# Side-chain replacements at a nanobody–monooxygenase interface

The starting design is a 112-residue nanobody (VHH) modelled against an antibiotic biosynthesis monooxygenase from Bacteroidota, where it covers a helical surface and the neighbouring strand. All structures and binding effects described here are computed predictions, not experimental observations.

Target sequence: MKKLTIVAKLKAQKGKESETRKALEALIPITLKEEGCLEYRLHVNTDNEGEFMFYENWTSHDLWQKHMNNTHLQDFVAKMDQFVDGDIDLSTWFEG

Starting nanobody sequence: EVQLVESGGGLVQAGGSLRLSCVASGITISDLVMAWYRQPPGNERDWVATIGPRWKIYADSVKGRFTVSRDNAKNTLYLQMNSLEPEDTATYYCWDPAHDIWGQGTLVTVSS

In silico complex, binder last:
């Protein structure tokens, strides 16, 4: 079973940078308690304070997929149109 | 009762194409994260592709050849498989992580 790395990037709507950051930060303590979550860290782009990236490590792909359907994340997804600009750019990686 | 039923598998020559379907009943899948897995003969299940509300992700071995999609009106998940190789031979399963429900699978055999 391979450890799974997730890079998820998203961009706040103009004028919604602080609101977006707060919504993203609220996901951290809940997600860190989920089965299989090894690391869940929010990053901000050095050139654009409205661009955010989560760096995540999970024990398996299955547990990450269960996370993606948990209620706290689904609640965030349901509100994304209010403050996030465009789609999430999400990719998966294995450690090299 | 919640069910996922795969179909569309079969025998195909290398280089060919197939489209798999996964029809859901008892739940609405339009906003869920859904996944395709495959189990080659005598091996463990391998992840193939995942579709979310605003994104899709593919295993490296299938990128550019497979496309996951869904039809909300038919409550159906699809896997379009192009440029098939013998290594793609497997039983293909759809999975609903939220409810931890797997389909029974559909067999794909790719001959050389």
């Amino acid at each position: 079973m391979k450890k799974l790395t997730i890079v998820a990037k998203l961009k706040a709507q103009k004028g919604k940078e602080s609101e977006t950051r707060k919504a993203l930060e609220a996901l951290i303590p809940i997600t860190l308690k989920e089965e299989g979550c090894l690391e869940y860290r929010l990053h901000v782009n050095t050139d654009n304070e409205g661009e955010f990236m989560f760096y995540e490590n999970w024990t398996s792909h299955d547990l990450w997929q269960k996370h993606m359907n948990n209620t706290h994340l689904q609640d965030f997804v349901a509100k994304m149109d209010q403050f996030v600009d465009g789609d999430i750019d999400l990719s998966t990686w294995f450690e090299g | 009762e919640v069910q996922l039923v795969e179909s569309g598998g079969g025998l195909v020559q290398a280089g060919g194409s197939l489209r798999l379907s996964c029809v859901a009943s008892g739940i609405t899948i339009s906003d869920l994260v859904m996944a395709w897995y495959r189990q080659p003969p005598g091996n463990e299940r391998d992840w193939v592709a995942t579709i979310g509300p605003r994104w899709k992700i593919y295993a490296d071995s299938v990128k550019g050849r497979f496309t996951v999609s869904r039809d909300n009106a038919k409550n159906t998940l699809y896997l379009q498989m192009n440029s098939l190789e013998p290594e793609d031979t497997a039983t293909y399963y759809c999975w609903d992580p939220a409810h931890d429900i797997w389909g029974q699978g559909t067999l794909v055999t790719v001959s050389s």

Numbering is sequential along each chain and follows no antibody scheme. The binder's CDR2 covers a largely hydrophobic patch comprising target Trp64, Met68, Val77, Met80 and Leu90. CDR1 meets target Met68 and Asn69 through Val33, while CDR3 faces the polar target residues Asp62, Gln65, Lys66 and Asn69. Framework Tyr37 and Trp47 hydrogen-bond to target Asp62 and His61, respectively. Each mutant is built on, and compared with, the best design so far, termed the template.

## 1. T50I, R54S and I57T

These replacements lie in CDR2, where Thr50 hydrogen-bonds to target Gln65, Arg54 forms a salt bridge with target Asp81, and Ile57 rests against target Trp64, Leu90 and Thr92. Predicted binding by the mutant trails far behind that of the starting design, which remains the template. No reliable placement emerges. Losing both a charge pair and hydrophobic surface may be responsible, although the effects cannot be separated.

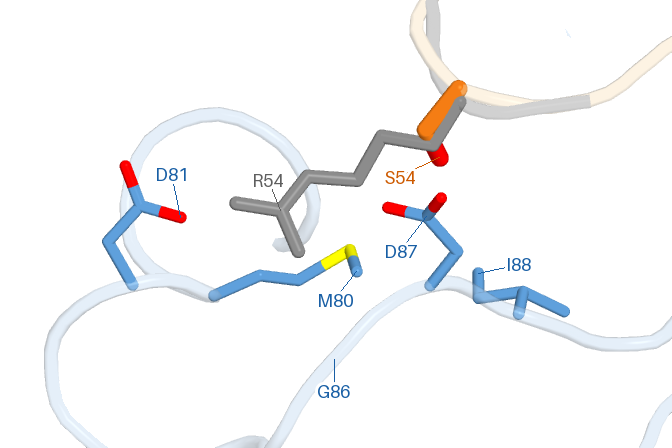
R54S overlaid on the template pose near target Met80, Asp81 and Asp87, with the old side chain gray, the new one orange and target residues blue. Each close-up shows one of several predicted models, with close polar atoms joined by dashes; some don't hold up in repeat predictions, and the text doesn't count them.

## 2. A35S and P53V

Ala35 in CDR1 only grazes target Gln65, and Pro53 in CDR2 lies against target Val77. In this mutant, interaction with the target is predicted to be strongly favoured, and it becomes the template.

Ser35 and framework Tyr37 now hydrogen-bond to target Gln65 in place of binder Thr50. Val53 reaches target Met80 as well as Val77, and binder Arg54 gains hydrogen bonds to the target backbone at Val84 and Ile88. A small hydroxyl plausibly suits the glutamine amide, while removing proline may let CDR2 settle closer.

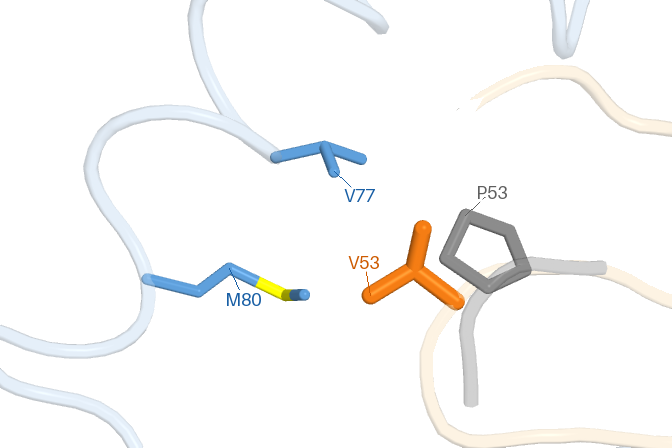
P53V beside target Val77 and Met80.

## 3. T50S, V53A and W55T

Within CDR2, Thr50 skims target His61 and Gln65, Val53 contacts target Val77 and Met80, and Trp55 covers target Trp64, Met68, Ile88 and Leu90. When these replacements are modelled, the complex is greatly destabilized, so the template stands. The binder shifts, with Thr55 and the Ala53 backbone hydrogen-bonding to target Asp81. The smaller side chains probably cannot fill the hydrophobic patch.

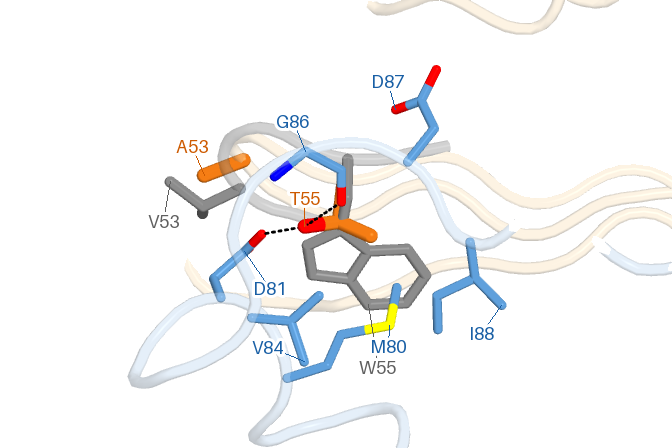
W55T and V53A near target Met80, Asp81 and Gly86, with the template overlaid on the new pose.

## 4. D31T, L32P and W55F

In CDR1, Asp31 and Leu32 make marginal contact with target Gln74 and Asn69, respectively; Trp55 occupies the hydrophobic patch. Predicted binding surpasses that of the template, and all three replacements are carried forward.

Phe55 retains target Trp64, Met68 and Leu90, Pro32 meets target Gln74, and Thr31 remains peripheral. Binder Arg54 gains a salt bridge to target Asp87 and Pro97 a backbone hydrogen bond to target Lys66, although Val53 loses target Met80. A phenyl ring appears sufficient here, and proline may steady CDR1, but neither contribution is isolated.

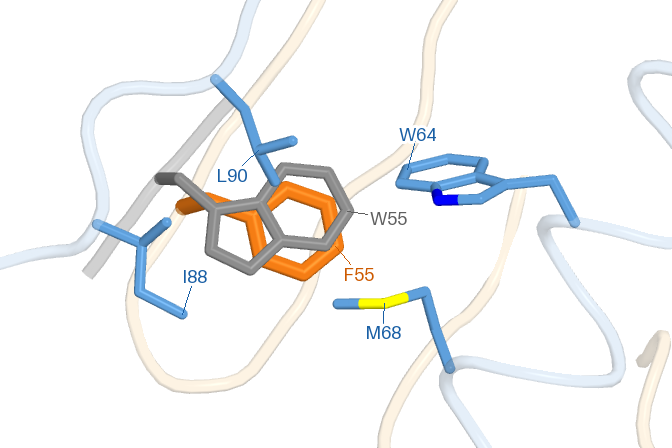
W55F among target Trp64, Met68, Ile88 and Leu90.

## 5. V33H, T50Q and R54Y

Binder Val33 contacts target Met68 and Asn69, Thr50 lies near target Gln65, and Arg54 pairs with target Asp81 and Asp87. With these replacements, interaction is expected to be strongly disfavoured, and the template is kept. The mutant cannot be positioned with confidence. Larger polar residues at 33 and 50 may crowd the target helix, so Tyr54 need not be the cause.

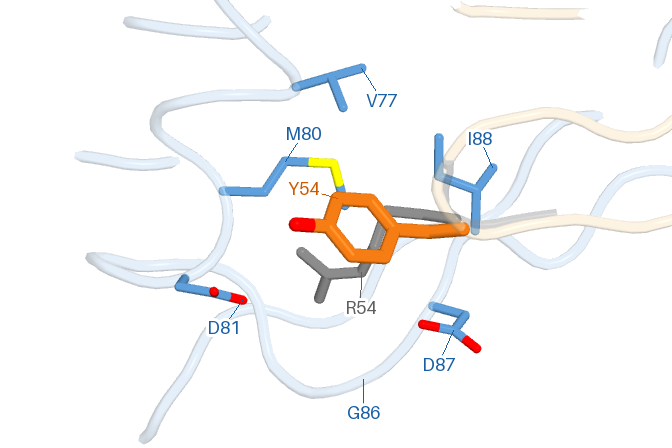
R54Y superimposed on the template pose near target Met80, Asp81 and Asp87.

## 6. F55Y and D100E

Binder Phe55 sits against target Trp64, Met68 and Leu90, while Asp100 in CDR3 scarcely reaches target Lys66. When the pair is modelled, the complex is markedly destabilized, and neither replacement is retained.

Tyr55 contacts target Met68, Ile88 and Leu90 but loses Trp64. Glu100 forms a salt bridge with target Lys66, whose hydrogen bond to binder Pro97 disappears. The cost of a hydroxyl in nonpolar surroundings, or of disturbing CDR3, may outweigh the new charge pair.

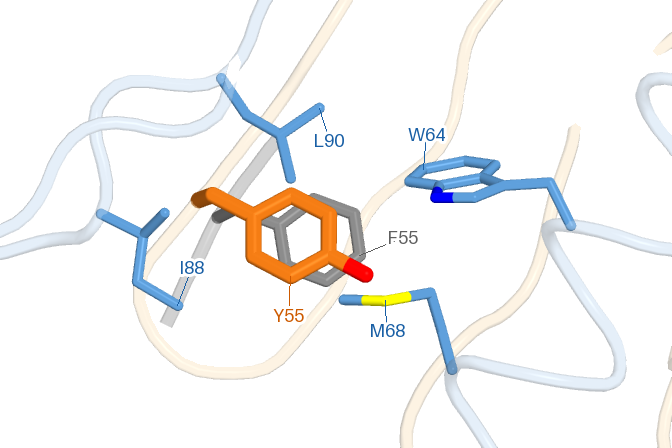
F55Y with target Trp64, Met68, Ile88 and Leu90.

## 7. I57L and A98K

Ile57 in CDR2 touches target Trp64 and Leu90, and Ala98 in CDR3 touches target Asn69. Predicted binding resembles that of the template, which stays in place. Leu57 keeps these partners and adds target Thr92, Lys98 still meets target Asn69, and binder Arg54 loses its backbone hydrogen bond to target Ile88. Leucine's similar size and hydrophobicity probably make it an acceptable substitute.

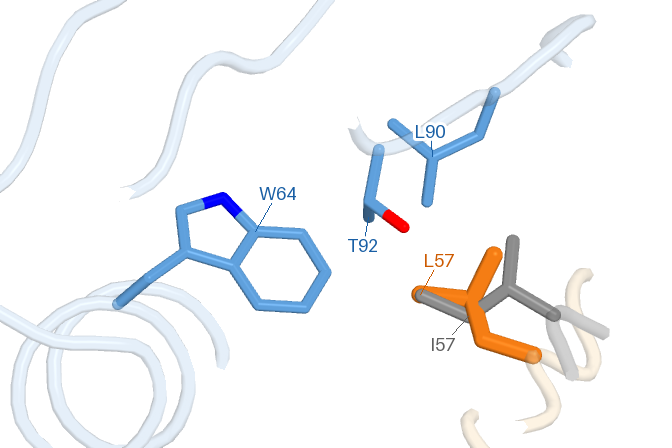
I57L beside target Trp64, Leu90 and Thr92.

## 8. R54F and W95R

Binder Arg54 engages target Met80, Asp81 and Asp87 and the backbone of Gly86 and Ile88. Trp95 in CDR3 lies across target Asp62, Gln65 and Lys66. In this mutant, interaction is predicted to be favoured, and it becomes the template.

Phe54 nestles among target Met68, Val77, Met80, Ile88 and Leu90. Binder Arg95 pairs with target Asp62, and binder Asp100 with target Lys66, though each also approaches a like charge. Hydrophobic burial may more than repay the lost polar bonds at 54, and arginine may suit the charged surface opposite 95; their shares are unresolved.

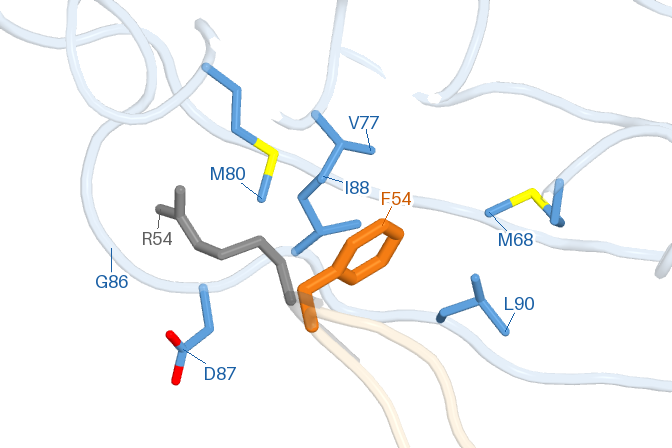
R54F among target Met68, Val77, Met80, Ile88 and Leu90.

## 9. T31Y, S35D and R95E

Binder Thr31 brushes target Asn69, Ser35 hydrogen-bonds to target Gln65, and Arg95 pairs with target Asp62. When these replacements are modelled, the complex is severely destabilized, leaving the template unchanged. No dependable arrangement is found, possibly because the new carboxylates repel target Asp62.

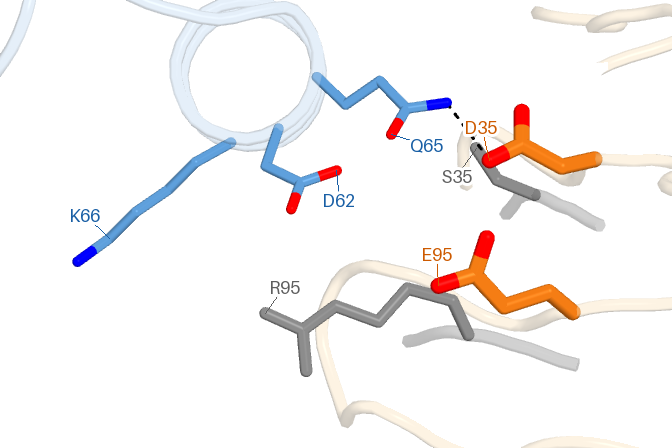
R95E and S35D with target Asp62, Gln65 and Lys66.

## 10. V33Y, S35L and P97L

Binder Val33 adjoins target Met68 and Asn69, while Ser35 and Pro97 both contact target Gln65. Predicted binding falls far short of that of the template, which is retained. The new contacts are uncertain, but every replacement adds bulk against the same helix, suggesting crowding, and leucine cannot reproduce the serine hydrogen bond.

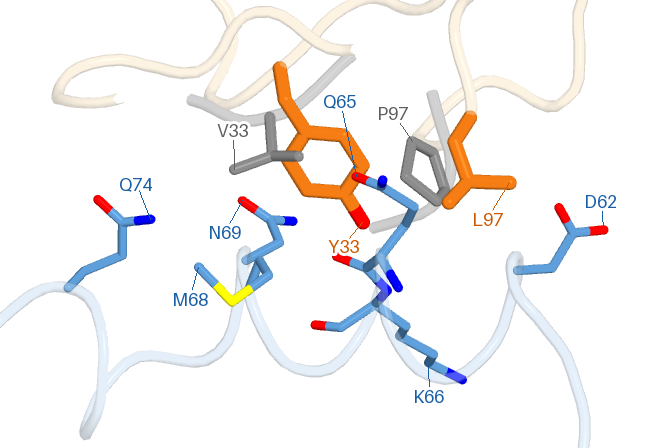
V33Y and P97L near target Gln65, Lys66, Met68 and Asn69.

## 11. F55I and I57W

In CDR2, Phe55 and Ile57 share target Trp64 and Leu90. With these replacements, interaction is expected to be heavily disfavoured, and the mutant is set aside. It has no credible docking geometry. Since both positions remain hydrophobic, shape probably matters too: the aromatic and branched residues seem unable to trade places.

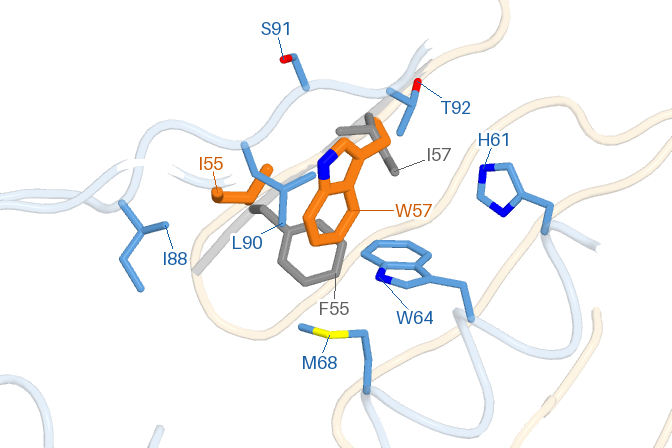
I57W and F55I overlaid on the template pose near target Trp64, Met68, Leu90 and Thr92.

## 12. V33I and F55L

Binder Val33 and Phe55 both contact target Met68, and the Val33 backbone hydrogen-bonds to target Asn69. When the pair is modelled, the complex is greatly destabilized, so the template persists. No trustworthy contacts are available to explain so large an effect from conservative changes. Limited room at 33 or loss of the ring at 55 could contribute.

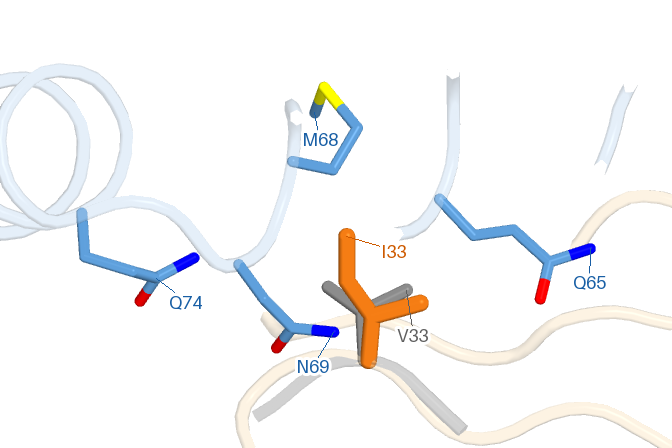
V33I superimposed on the template pose beside target Gln65, Met68, Asn69 and Gln74.

## 13. S35T and I57F

Binder Ser35 bonds to target Gln65, and Ile57 leans on target Trp64 and Leu90. Computed binding lags far behind that of the template, and both replacements are dropped. The orientation is unresolved. Threonine preserves the hydroxyl, so its extra methyl group or the larger ring at 57 may be difficult to accommodate.

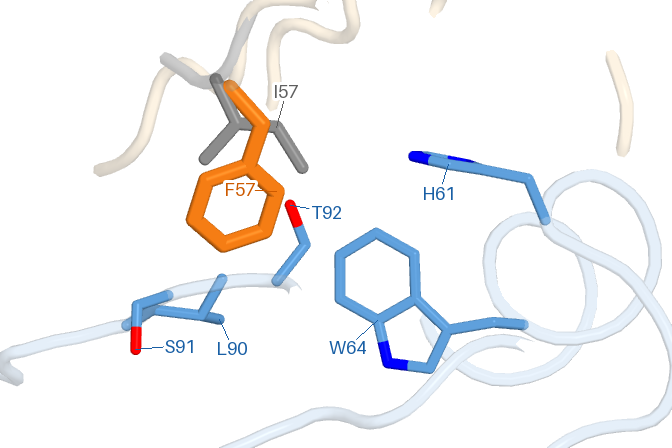
I57F overlaid on the template pose near target His61, Trp64, Leu90 and Thr92.

## 14. F54N and I57G

Binder Phe54 fills the space between target Met68, Val77, Met80, Ile88 and Leu90, with Ile57 nearby on target Trp64. In this mutant, interaction is predicted to be strongly disfavoured, and the template is kept. No convincing binding mode appears, probably because a small amide and a missing side chain leave much less nonpolar surface to bury.

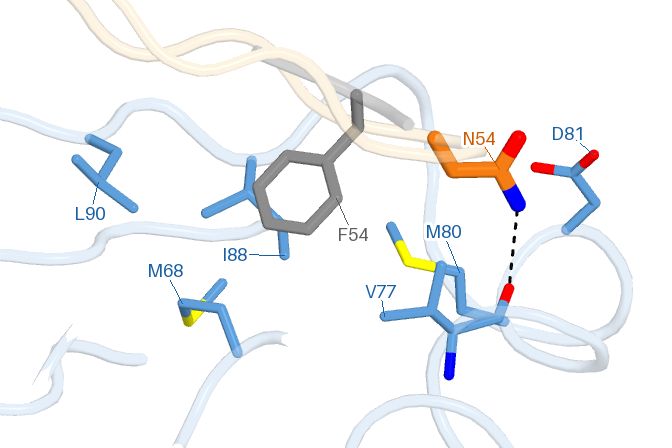
F54N with target Met68, Val77, Met80, Ile88 and Leu90.

## 15. P32Y, V53F and F55T

Binder Pro32 meets target Gln74, Val53 meets target Val77, and Phe55 covers target Trp64, Met68 and Leu90. When these replacements are modelled, the complex is sharply destabilized, and none is adopted. Placement is unreliable. Rings added elsewhere apparently cannot compensate for the one removed at 55, and may themselves obstruct the fit.

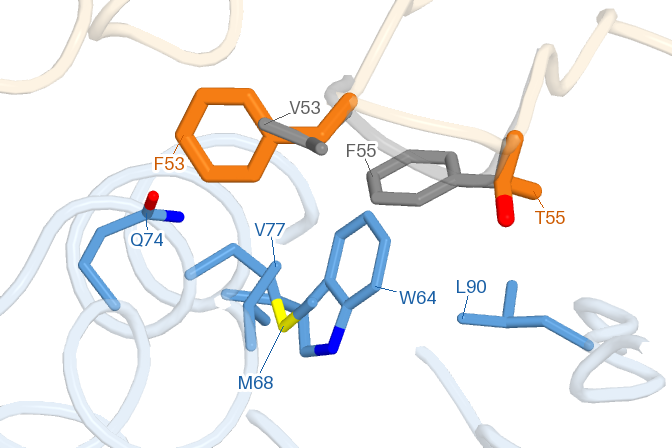
F55T and V53F superimposed on the template pose near target Trp64, Met68, Val77 and Leu90.

## 16. R95K and D100I

In CDR3, Arg95 and Asp100 form salt bridges with target Asp62 and Lys66, respectively. Predicted binding is far weaker than that of the template, which stands. The geometry is uncertain, but isoleucine cannot form a charge pair, and lysine may not match arginine's reach and hydrogen bonding.

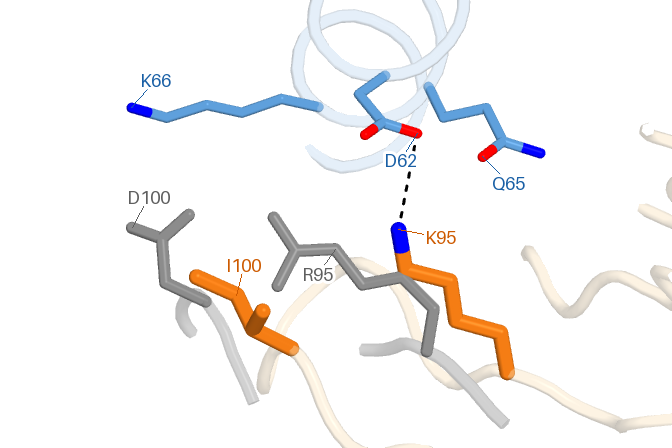
R95K and D100I with target Asp62, Gln65 and Lys66.

## 17. P32Y and S35Q

In CDR1, Pro32 rests on target Gln74 and Ser35 hydrogen-bonds to target Gln65. With this pair, interaction is expected to be greatly disfavoured, and the template is unchanged. No well-defined complex results. Glutamine may be too long for the serine site, while tyrosine may alter the loop's shape.

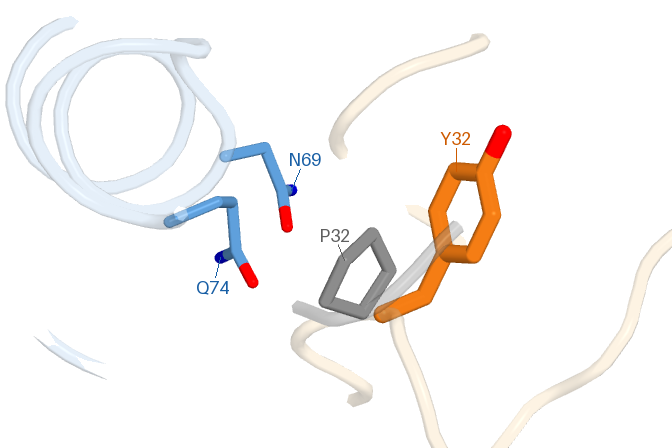
P32Y beside target Asn69 and Gln74.

## 18. V33A and V53R

Binder Val33 contacts target Met68 and Asn69, and Val53 contacts target Val77. When the pair is modelled, the complex is strongly destabilized, so the template is retained. The binder sits differently, with Ala33 against target Val77 and Arg53 against target Asp81, to which its backbone hydrogen-bonds. Shrinking one valine and making the other long and charged probably undermines the earlier fit.

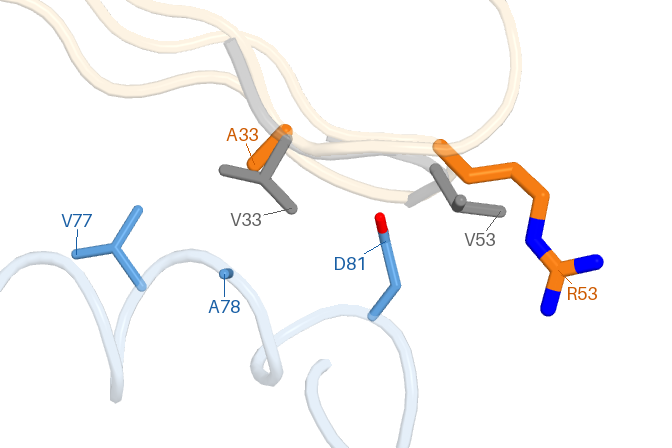
V33A and V53R near target Val77, Ala78 and Asp81, with the template overlaid on the new pose.

## The resulting design and the target's preferences

The best design is mutant 8, which carries D31T, L32P, A35S, P53V, R54F, W55F and W95R. Its interface is modelled with confidence, and its predicted binding far exceeds that of the starting design.

Final nanobody sequence: EVQLVESGGGLVQAGGSLRLSCVASGITISTPVMSWYRQPPGNERDWVATIGVFFKIYADSVKGRFTVSRDNAKNTLYLQMNSLEPEDTATYYCRDPAHDIWGQGTLVTVSS

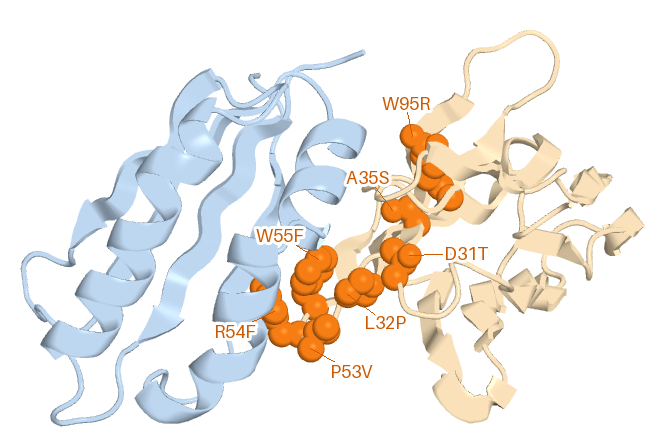
The whole final complex, with the target pale blue, the binder pale orange and side chains that differ from the start as orange spheres.

The predictions favour a hydrophobic CDR2, with phenylalanine at 54 and 55 covering target Trp64, Met68, Val77, Met80, Ile88 and Leu90, flanked by valine at 53 and isoleucine or leucine at 57. In CDR1 they favour compact residues: proline at 32 against target Gln74, valine at 33 against target Met68 and Asn69, and serine at 35, which shares target Gln65 with framework Tyr37. In CDR3 they favour complementary charges, Arg95 opposite target Asp62 and Asp100 opposite target Lys66, with Pro97 against the same helix.

The predictions argue against enlarging binder positions 33 and 35, placing small or polar residues at 54 and 55, putting rings or glycine at 57, and making 95 acidic. Because every mutant combines replacements, these preferences are inferences about individual positions. Together they suggest that this target rewards closely fitted nonpolar surface bordered by matched polar partners, and that an added salt bridge does not ensure better predicted binding.